Design review of a minibinder against copper homeostasis protein CutF

The starting design is an 89-residue helical minibinder that lays its third and fourth helices against the copper homeostasis protein CutF from Myroides. All structures here are computed, and every statement about binding rests on a prediction of the interface, with nothing measured.

Target sequence: MKRRNLAVLTVVAMSVLTLTSCKKEVKETTEPTAVEEVTPTEVMADNSKNSLDWAGTYTGTIPCADCPGIDETIELKEDGTFKLVDHYQDRKDGHFEEEGKYEWDATGNKITLTLKDGSTKQAAVHEGSLLLLDQEGNEITGSLAENYRLKKQ

Starting binder sequence: QRRRPFNERVFRDVVRRVRRWFKDEKLRRAVLRRVAILKRRVRYVQDFLREFRAALKRIFKKLGPRLRRRASQIGAQIINAIQAKYVDQ

On binder helix 4, Arg68, Arg69, Ser72 and Gln73 meet a largely polar target surface that includes Asp66, Asp86, Tyr88 and Glu98, while binder Ala76 rests on the target loop from Pro63 to Ala65. Helix 3 touches the same loop and the target's hydrophobic N-terminal stretch. Near the binder's C terminus, Asp88 hydrogen-bonds to target Ser143.

The first design changes Ala55 to Leu, Phe60 to Leu and Arg69 to Lys, and predicted binding is much weaker than for the parent, meaning the best design so far. In the parent, Phe60 lies against target Leu17 and Asp66, Arg69 forms salt bridges with target Asp86 and Glu98, and Ala55 only grazes target Ala13. The variant has no reliable placement, and the blame cannot be divided among the changes.

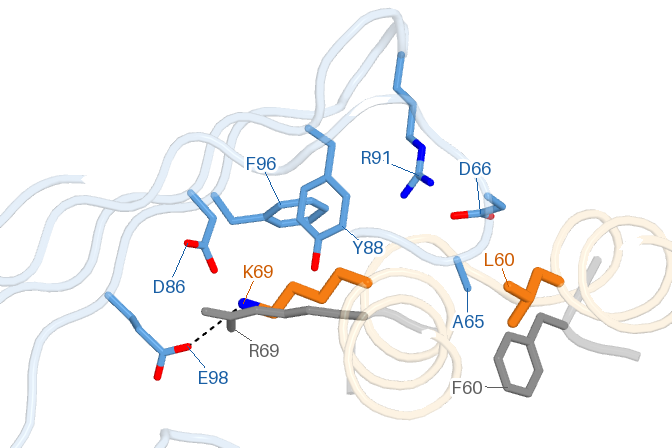
Arg69 to Lys and Phe60 to Leu near target Asp66, Asp86, Tyr88 and Glu98, with old side chains gray, new ones orange and target residues blue. These views use one predicted model apiece and draw its polar contacts as dashes; a bond that most other predictions lack is treated as absent in the text.

Changing Leu63 to Trp, Arg69 to Tyr and Arg70 to Asn is strongly disfavored by the calculation. Binder Leu63, in a loop, has no lasting target contact, and Arg70 only brushes target Leu115, Asp117 and Ser119. Tyrosine cannot replace the salt bridges of Arg69, which may be one reason no dependable pose emerges.

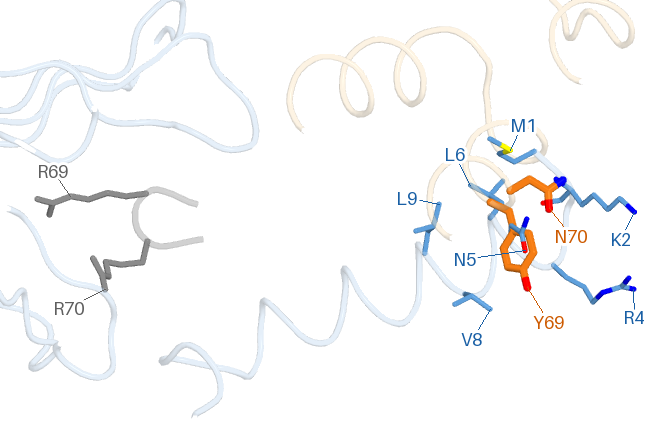
Arg69 to Tyr and Arg70 to Asn, overlaid on the parent's pose, with target residues including Met1, Arg4, Leu6 and Leu9.

Ala76 to Gly, on helix 4, is predicted to impair binding. The alanine fits against target Pro63, Cys64 and Ala65, whereas glycine hardly reaches them. The binder shifts, gaining some contacts elsewhere but losing the bond from its Asp88 to the backbone of target Ser143. The methyl group probably both fills a small space and steadies the helix.

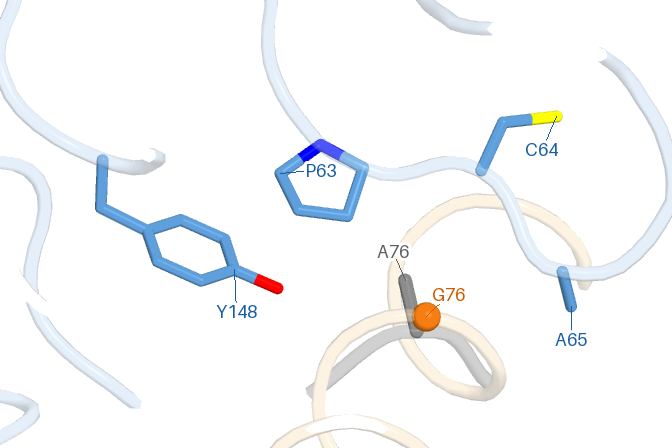
Ala76 to Gly beside target Pro63, Cys64, Ala65 and Tyr148.

With Arg58 to Ile, Arg69 to Leu and Gln73 to His, predicted affinity is far lower. Binder Arg58 is peripheral, but Gln73 hydrogen-bonds to target Asp86, Tyr88 and Lys121, sharing partners with Arg69. Replacing both plausibly dismantles this polar network, although the variant's pose is too uncertain to show it.

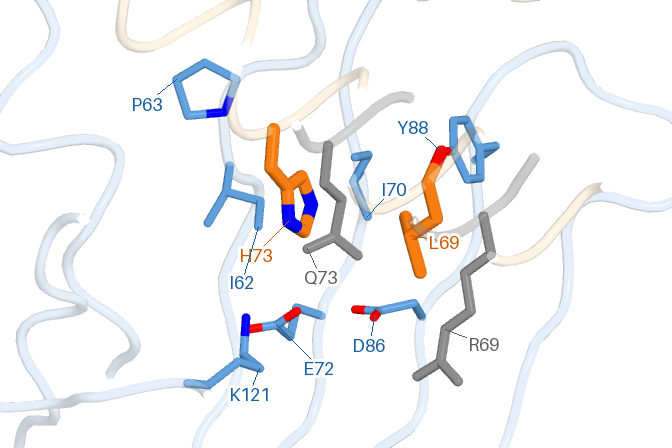
Arg69 to Leu and Gln73 to His, with target Ile70, Asp86, Tyr88 and Lys121.

Ala76 to Asn is predicted to be very harmful. The snug contact with target Pro63, Cys64 and Ala65 gives way to a complex that cannot be modelled with confidence. A larger, polar amide presumably lacks both room and hydrogen-bond partners where the methyl sits.

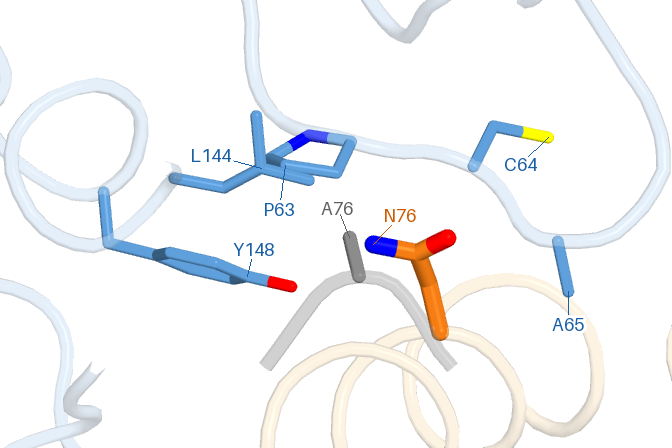
Ala76 to Asn among target Pro63, Cys64, Ala65, Leu144 and Tyr148.

Changing Gly75 to Met, also on helix 4, lowers predicted affinity. Methionine skims target Ala65 just as glycine does, so its bulk adds no real packing. The binder moves and its Ser72 loses a hydrogen bond to target Arg91, suggesting that the longer side chain disturbs the seating of the helix.

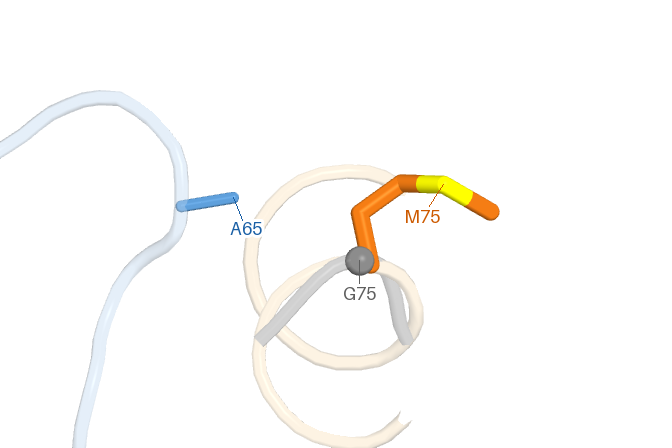
Gly75 to Met next to target Ala65.

The combination of Lys57 to Ala, Arg58 to Trp and Ala71 to Arg is predicted to impair binding severely. In the parent, Lys57 leans on target Asp66, Arg58 lightly meets target Leu6 and Thr10, and Ala71 just reaches target Leu17. Lost packing or added bulk could be responsible, but there is no trustworthy pose to decide from.

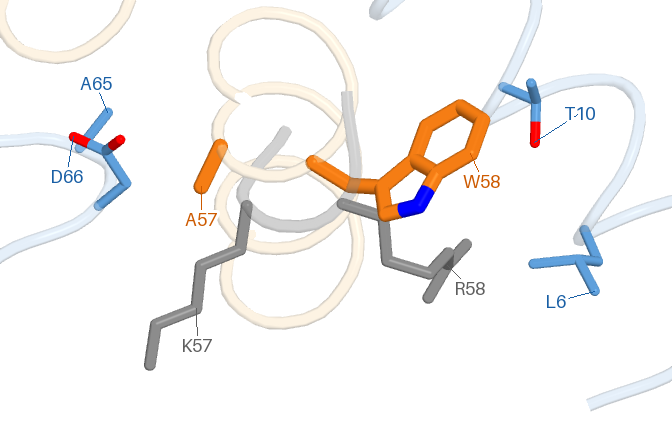
Lys57 to Ala and Arg58 to Trp, overlaid on the parent's pose, with target Leu6, Thr10, Ala65 and Asp66.

Arg2 to Pro, Glu8 to Arg and Arg20 to Lys together leave predicted binding about the same. These positions, in the binder's opening loop and helix 1, make no persistent target contact before or after, although the pose shifts. The starting design remains the parent.

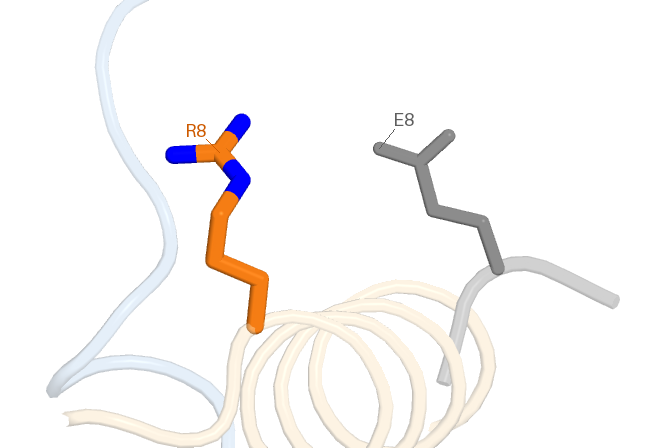
Glu8 to Arg, with the parent overlaid on the new pose and no target residue near enough to draw.

Arg69 to Glu is disfavored by the calculation. Besides pairing with target Asp86 and Glu98, the arginine lies against target Tyr88 and Phe96. Glutamate brings a negative charge to that acidic patch, and the binder no longer docks convincingly. This lone change shows that the position matters in its own right, probably through charge and reach.

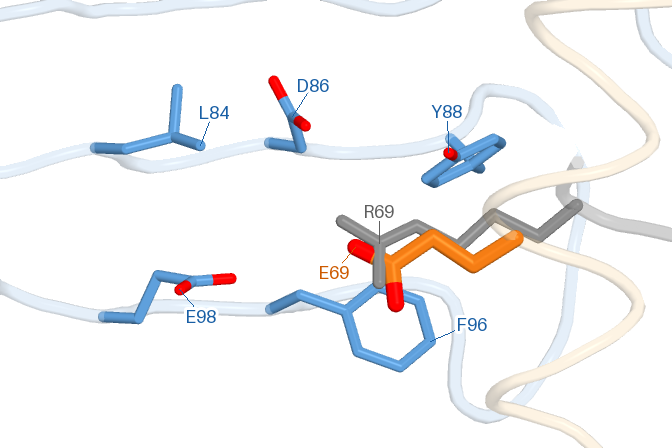
Arg69 to Glu with target Leu84, Asp86, Tyr88, Phe96 and Glu98.

When Ala76 changes to Leu, predicted binding is weaker. Leucine contacts target Pro63 and Tyr148 but gives up Cys64 and Ala65. As the pose shifts, binder Ser72 loses its hydrogen bonds to target Ala65 and Arg91, and the backbone of binder Arg69 loses its bond to target Tyr88. Even a hydrophobic side chain seems to displace the helix if it is too large.

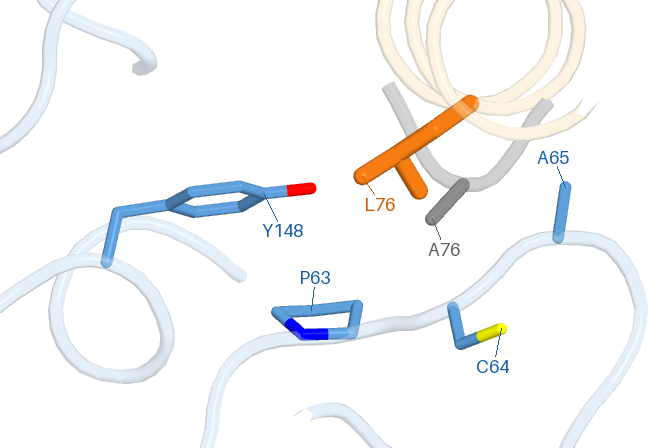
Ala76 to Leu beside target Pro63, Cys64, Ala65 and Tyr148.

A design with Arg2 to Pro, Arg20 to Lys and Phe52 to His is predicted to improve binding. On helix 3, Phe52 touches target Ala13, whereas His52 meets target Arg4 and Val8 in a shifted pose. Binder Val45 and Gln46 gain contact with target Leu144, and binder Arg53 with target Asp66, while binder Asp88 releases target Ser143. Pro2 and Lys20 stay out of contact, making histidine the likeliest contributor, though it is not tested alone. All three changes carry forward into the new parent.

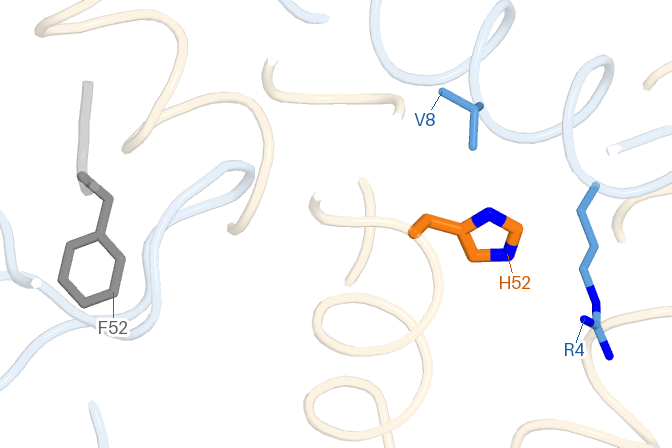
Phe52 to His near target Arg4 and Val8, with the parent overlaid on the new pose.

Phe60 to Arg, Arg66 to Asn and Ile74 to His give lower predicted affinity than this parent. Binder Arg60 gains a salt bridge to target Asp66 but lacks the ring's contacts with target Val12 and Ala65. Binder His74 keeps target Gln135 and loses Thr18 and Leu19, while Asn66 removes a positive charge near target Lys23. The lost packing may outweigh the apparently better charge pairing.

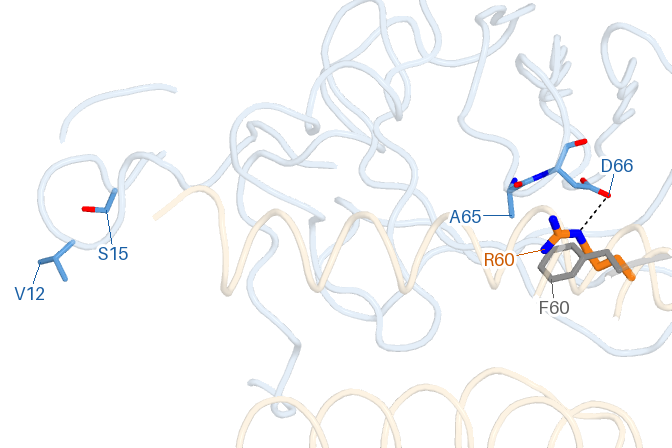
Phe60 to Arg with target Val12, Ser15, Ala65 and Asp66.

Changing Phe22 to Met, Phe60 to Thr and Ile74 to Leu is predicted to be harmful. Binder position 22, in a loop, stays off the interface. Thr60 hydrogen-bonds to target Asp66 but covers less of the target than phenylalanine, and Leu74 retains only target Leu19. Again a new polar contact comes with reduced packing, though the effects at binder positions 60 and 74 cannot be separated.

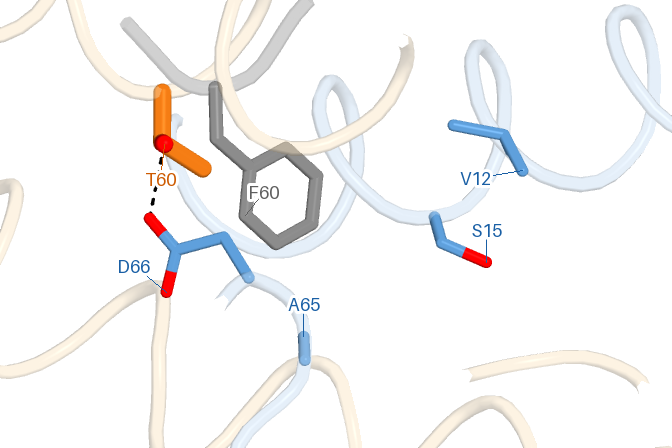
Phe60 to Thr with target Val12, Ser15, Ala65 and Asp66.

Ala55 to Phe, on helix 3, is favored by the calculation. Alanine scarcely reaches target Val8, while the ring settles against it. The added hydrophobic contact probably outweighs the loss of a hydrogen bond from binder Asn80 to the backbone of target Ser143. This design becomes the parent.

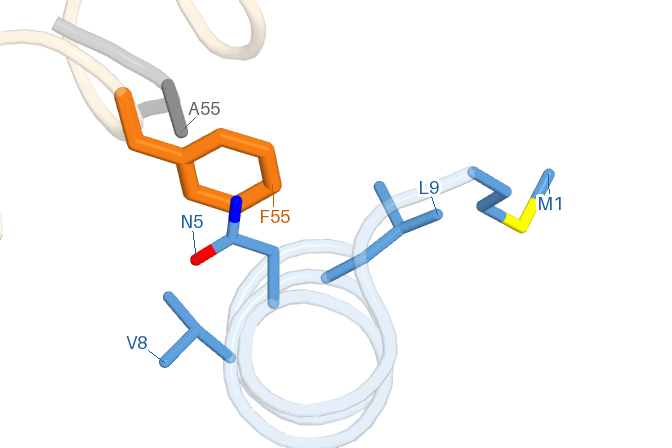
Ala55 to Phe near target Met1, Asn5, Val8 and Leu9.

Ile79 to Leu, on helix 4, is predicted to be harmless but no help. Isoleucine's contact with target Val11 disappears, as do those of binder Val31 with target Leu6 and binder Ser72 with target Tyr88. These appear to count for little, and the change is not kept.

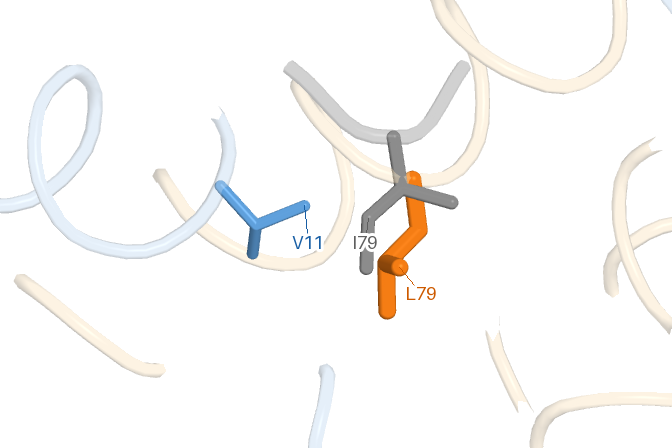
Ile79 to Leu beside target Val11.

With Lys62 to Gly, Ile79 to Leu and Asp88 to Glu, predicted affinity is essentially unchanged. Binder positions 62 and 88 hold no stable contact in either form, and Leu79 again leaves target Val11. The pose shifts and binder Phe55 comes off target Val8 without evident cost, which the contacts do not explain. The parent stays.

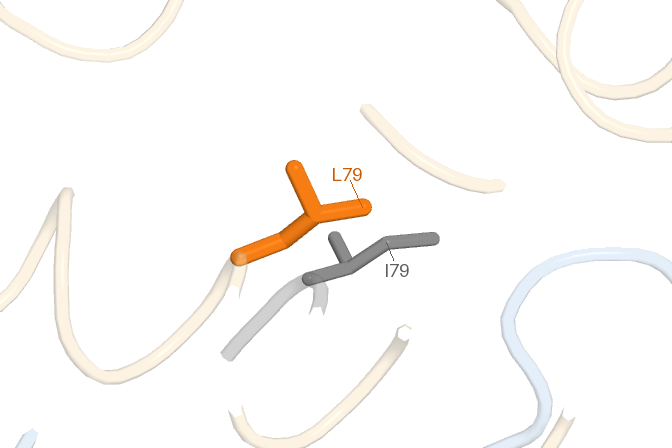
Ile79 to Leu, with the parent overlaid on the new pose and no target residue within drawing range.

Glu8 to Arg, Phe55 to Ala and Asp88 to Glu make predicted binding much stronger. Binder Arg8 has no steady partner, Ala55 gives up target Val8, and Glu88 hydrogen-bonds to the side chain and backbone of target Ser143. In the shifted pose, helix 1 joins the interface: binder Arg16 and Lys20 form salt bridges with target Glu136, and binder Trp21 rests on target Asp134. Binder Val45 and Gln46 leave target Leu144. The new helix 1 contacts may explain the gain, but credit belongs to the combination, since Arg8 and Glu88 each appear in an earlier neutral design and Ala55 undoes a favored change. All three are carried forward.

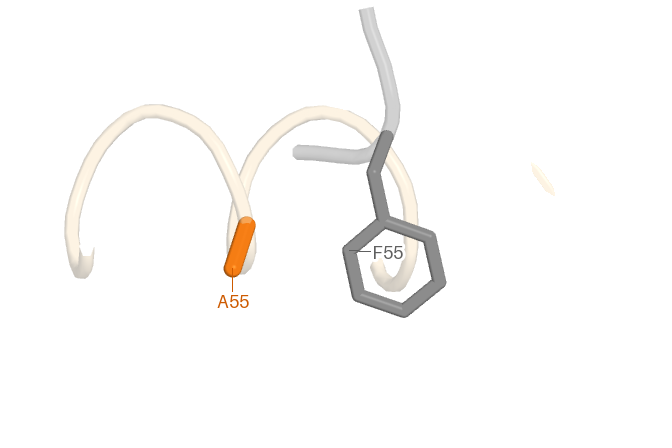
Phe55 to Ala, with the parent overlaid on the new pose and no target residue close enough to show.

Lys20 to Glu, Leu56 to Tyr and Gln73 to Leu are together predicted to impair binding greatly. Binder Glu20 loses lysine's salt bridge to target Glu136, and neighboring Trp21 lets go of target Asp134 and Glu136. Binder Leu73 touches target Ile62 and Ile70 but cannot make glutamine's hydrogen bonds. Binder Tyr56 adds packing against target Ala65 and Asp66, apparently too little to offset the losses at both polar sites.

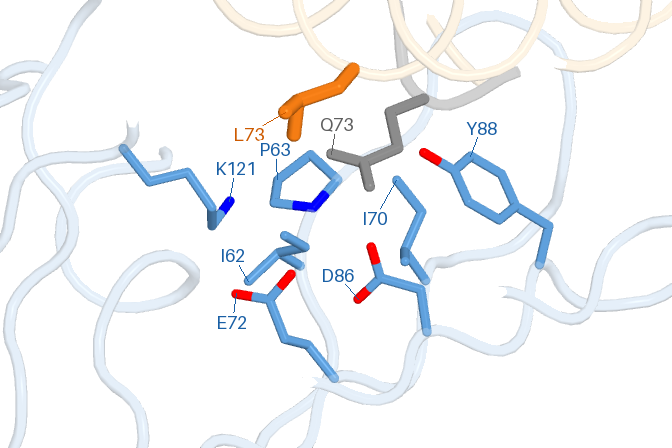
Gln73 to Leu among target Ile62, Ile70, Asp86, Tyr88 and Lys121.

The best design overall is the parent of that last comparison, with predicted binding far stronger than at the start. It carries Arg2 to Pro, Glu8 to Arg, Arg20 to Lys, Phe52 to His and Asp88 to Glu, and its interface is modelled with confidence.

Final binder sequence: QPRRPFNRRVFRDVVRRVRKWFKDEKLRRAVLRRVAILKRRVRYVQDFLREHRAALKRIFKKLGPRLRRRASQIGAQIINAIQAKYVEQ

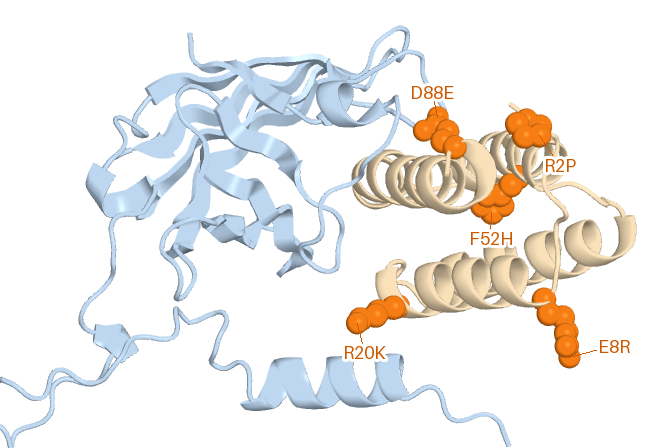
The whole final complex, with the target pale blue, the binder pale orange and side chains that differ from the start as orange spheres.

For this target, the predictions favor a closely seated helix 4 with well-matched polar side chains. Binder position 69 suits arginine, which pairs with target Asp86 and Glu98 while lying on Tyr88 and Phe96. Position 73 suits a hydrogen-bond donor and acceptor such as glutamine, although it is only changed in company. Position 76 prefers alanine to glycine, asparagine or leucine, and position 75 prefers glycine to methionine. Binder Arg53, Lys57, Phe60, Arg68 and Ser72 hold the target loop from Cys64 to Asp66, while binder Gln77 and Asn80 meet target Tyr148, though none of these is tested alone.

Around that core, the favored pose sets positive side chains at binder positions 16 and 20 against target Glu136, with binder Trp21 alongside, and a hydrogen-bond acceptor at position 88 against target Ser143. Contacts with the target's N-terminal stretch vary between poses and are absent from the final interface, so they look like a poor foundation. The predictions argue against an acidic residue at binder position 69, extra bulk at 75 or 76 and, less certainly, a negative charge at 20 or trading the ring at 60 for a polar contact.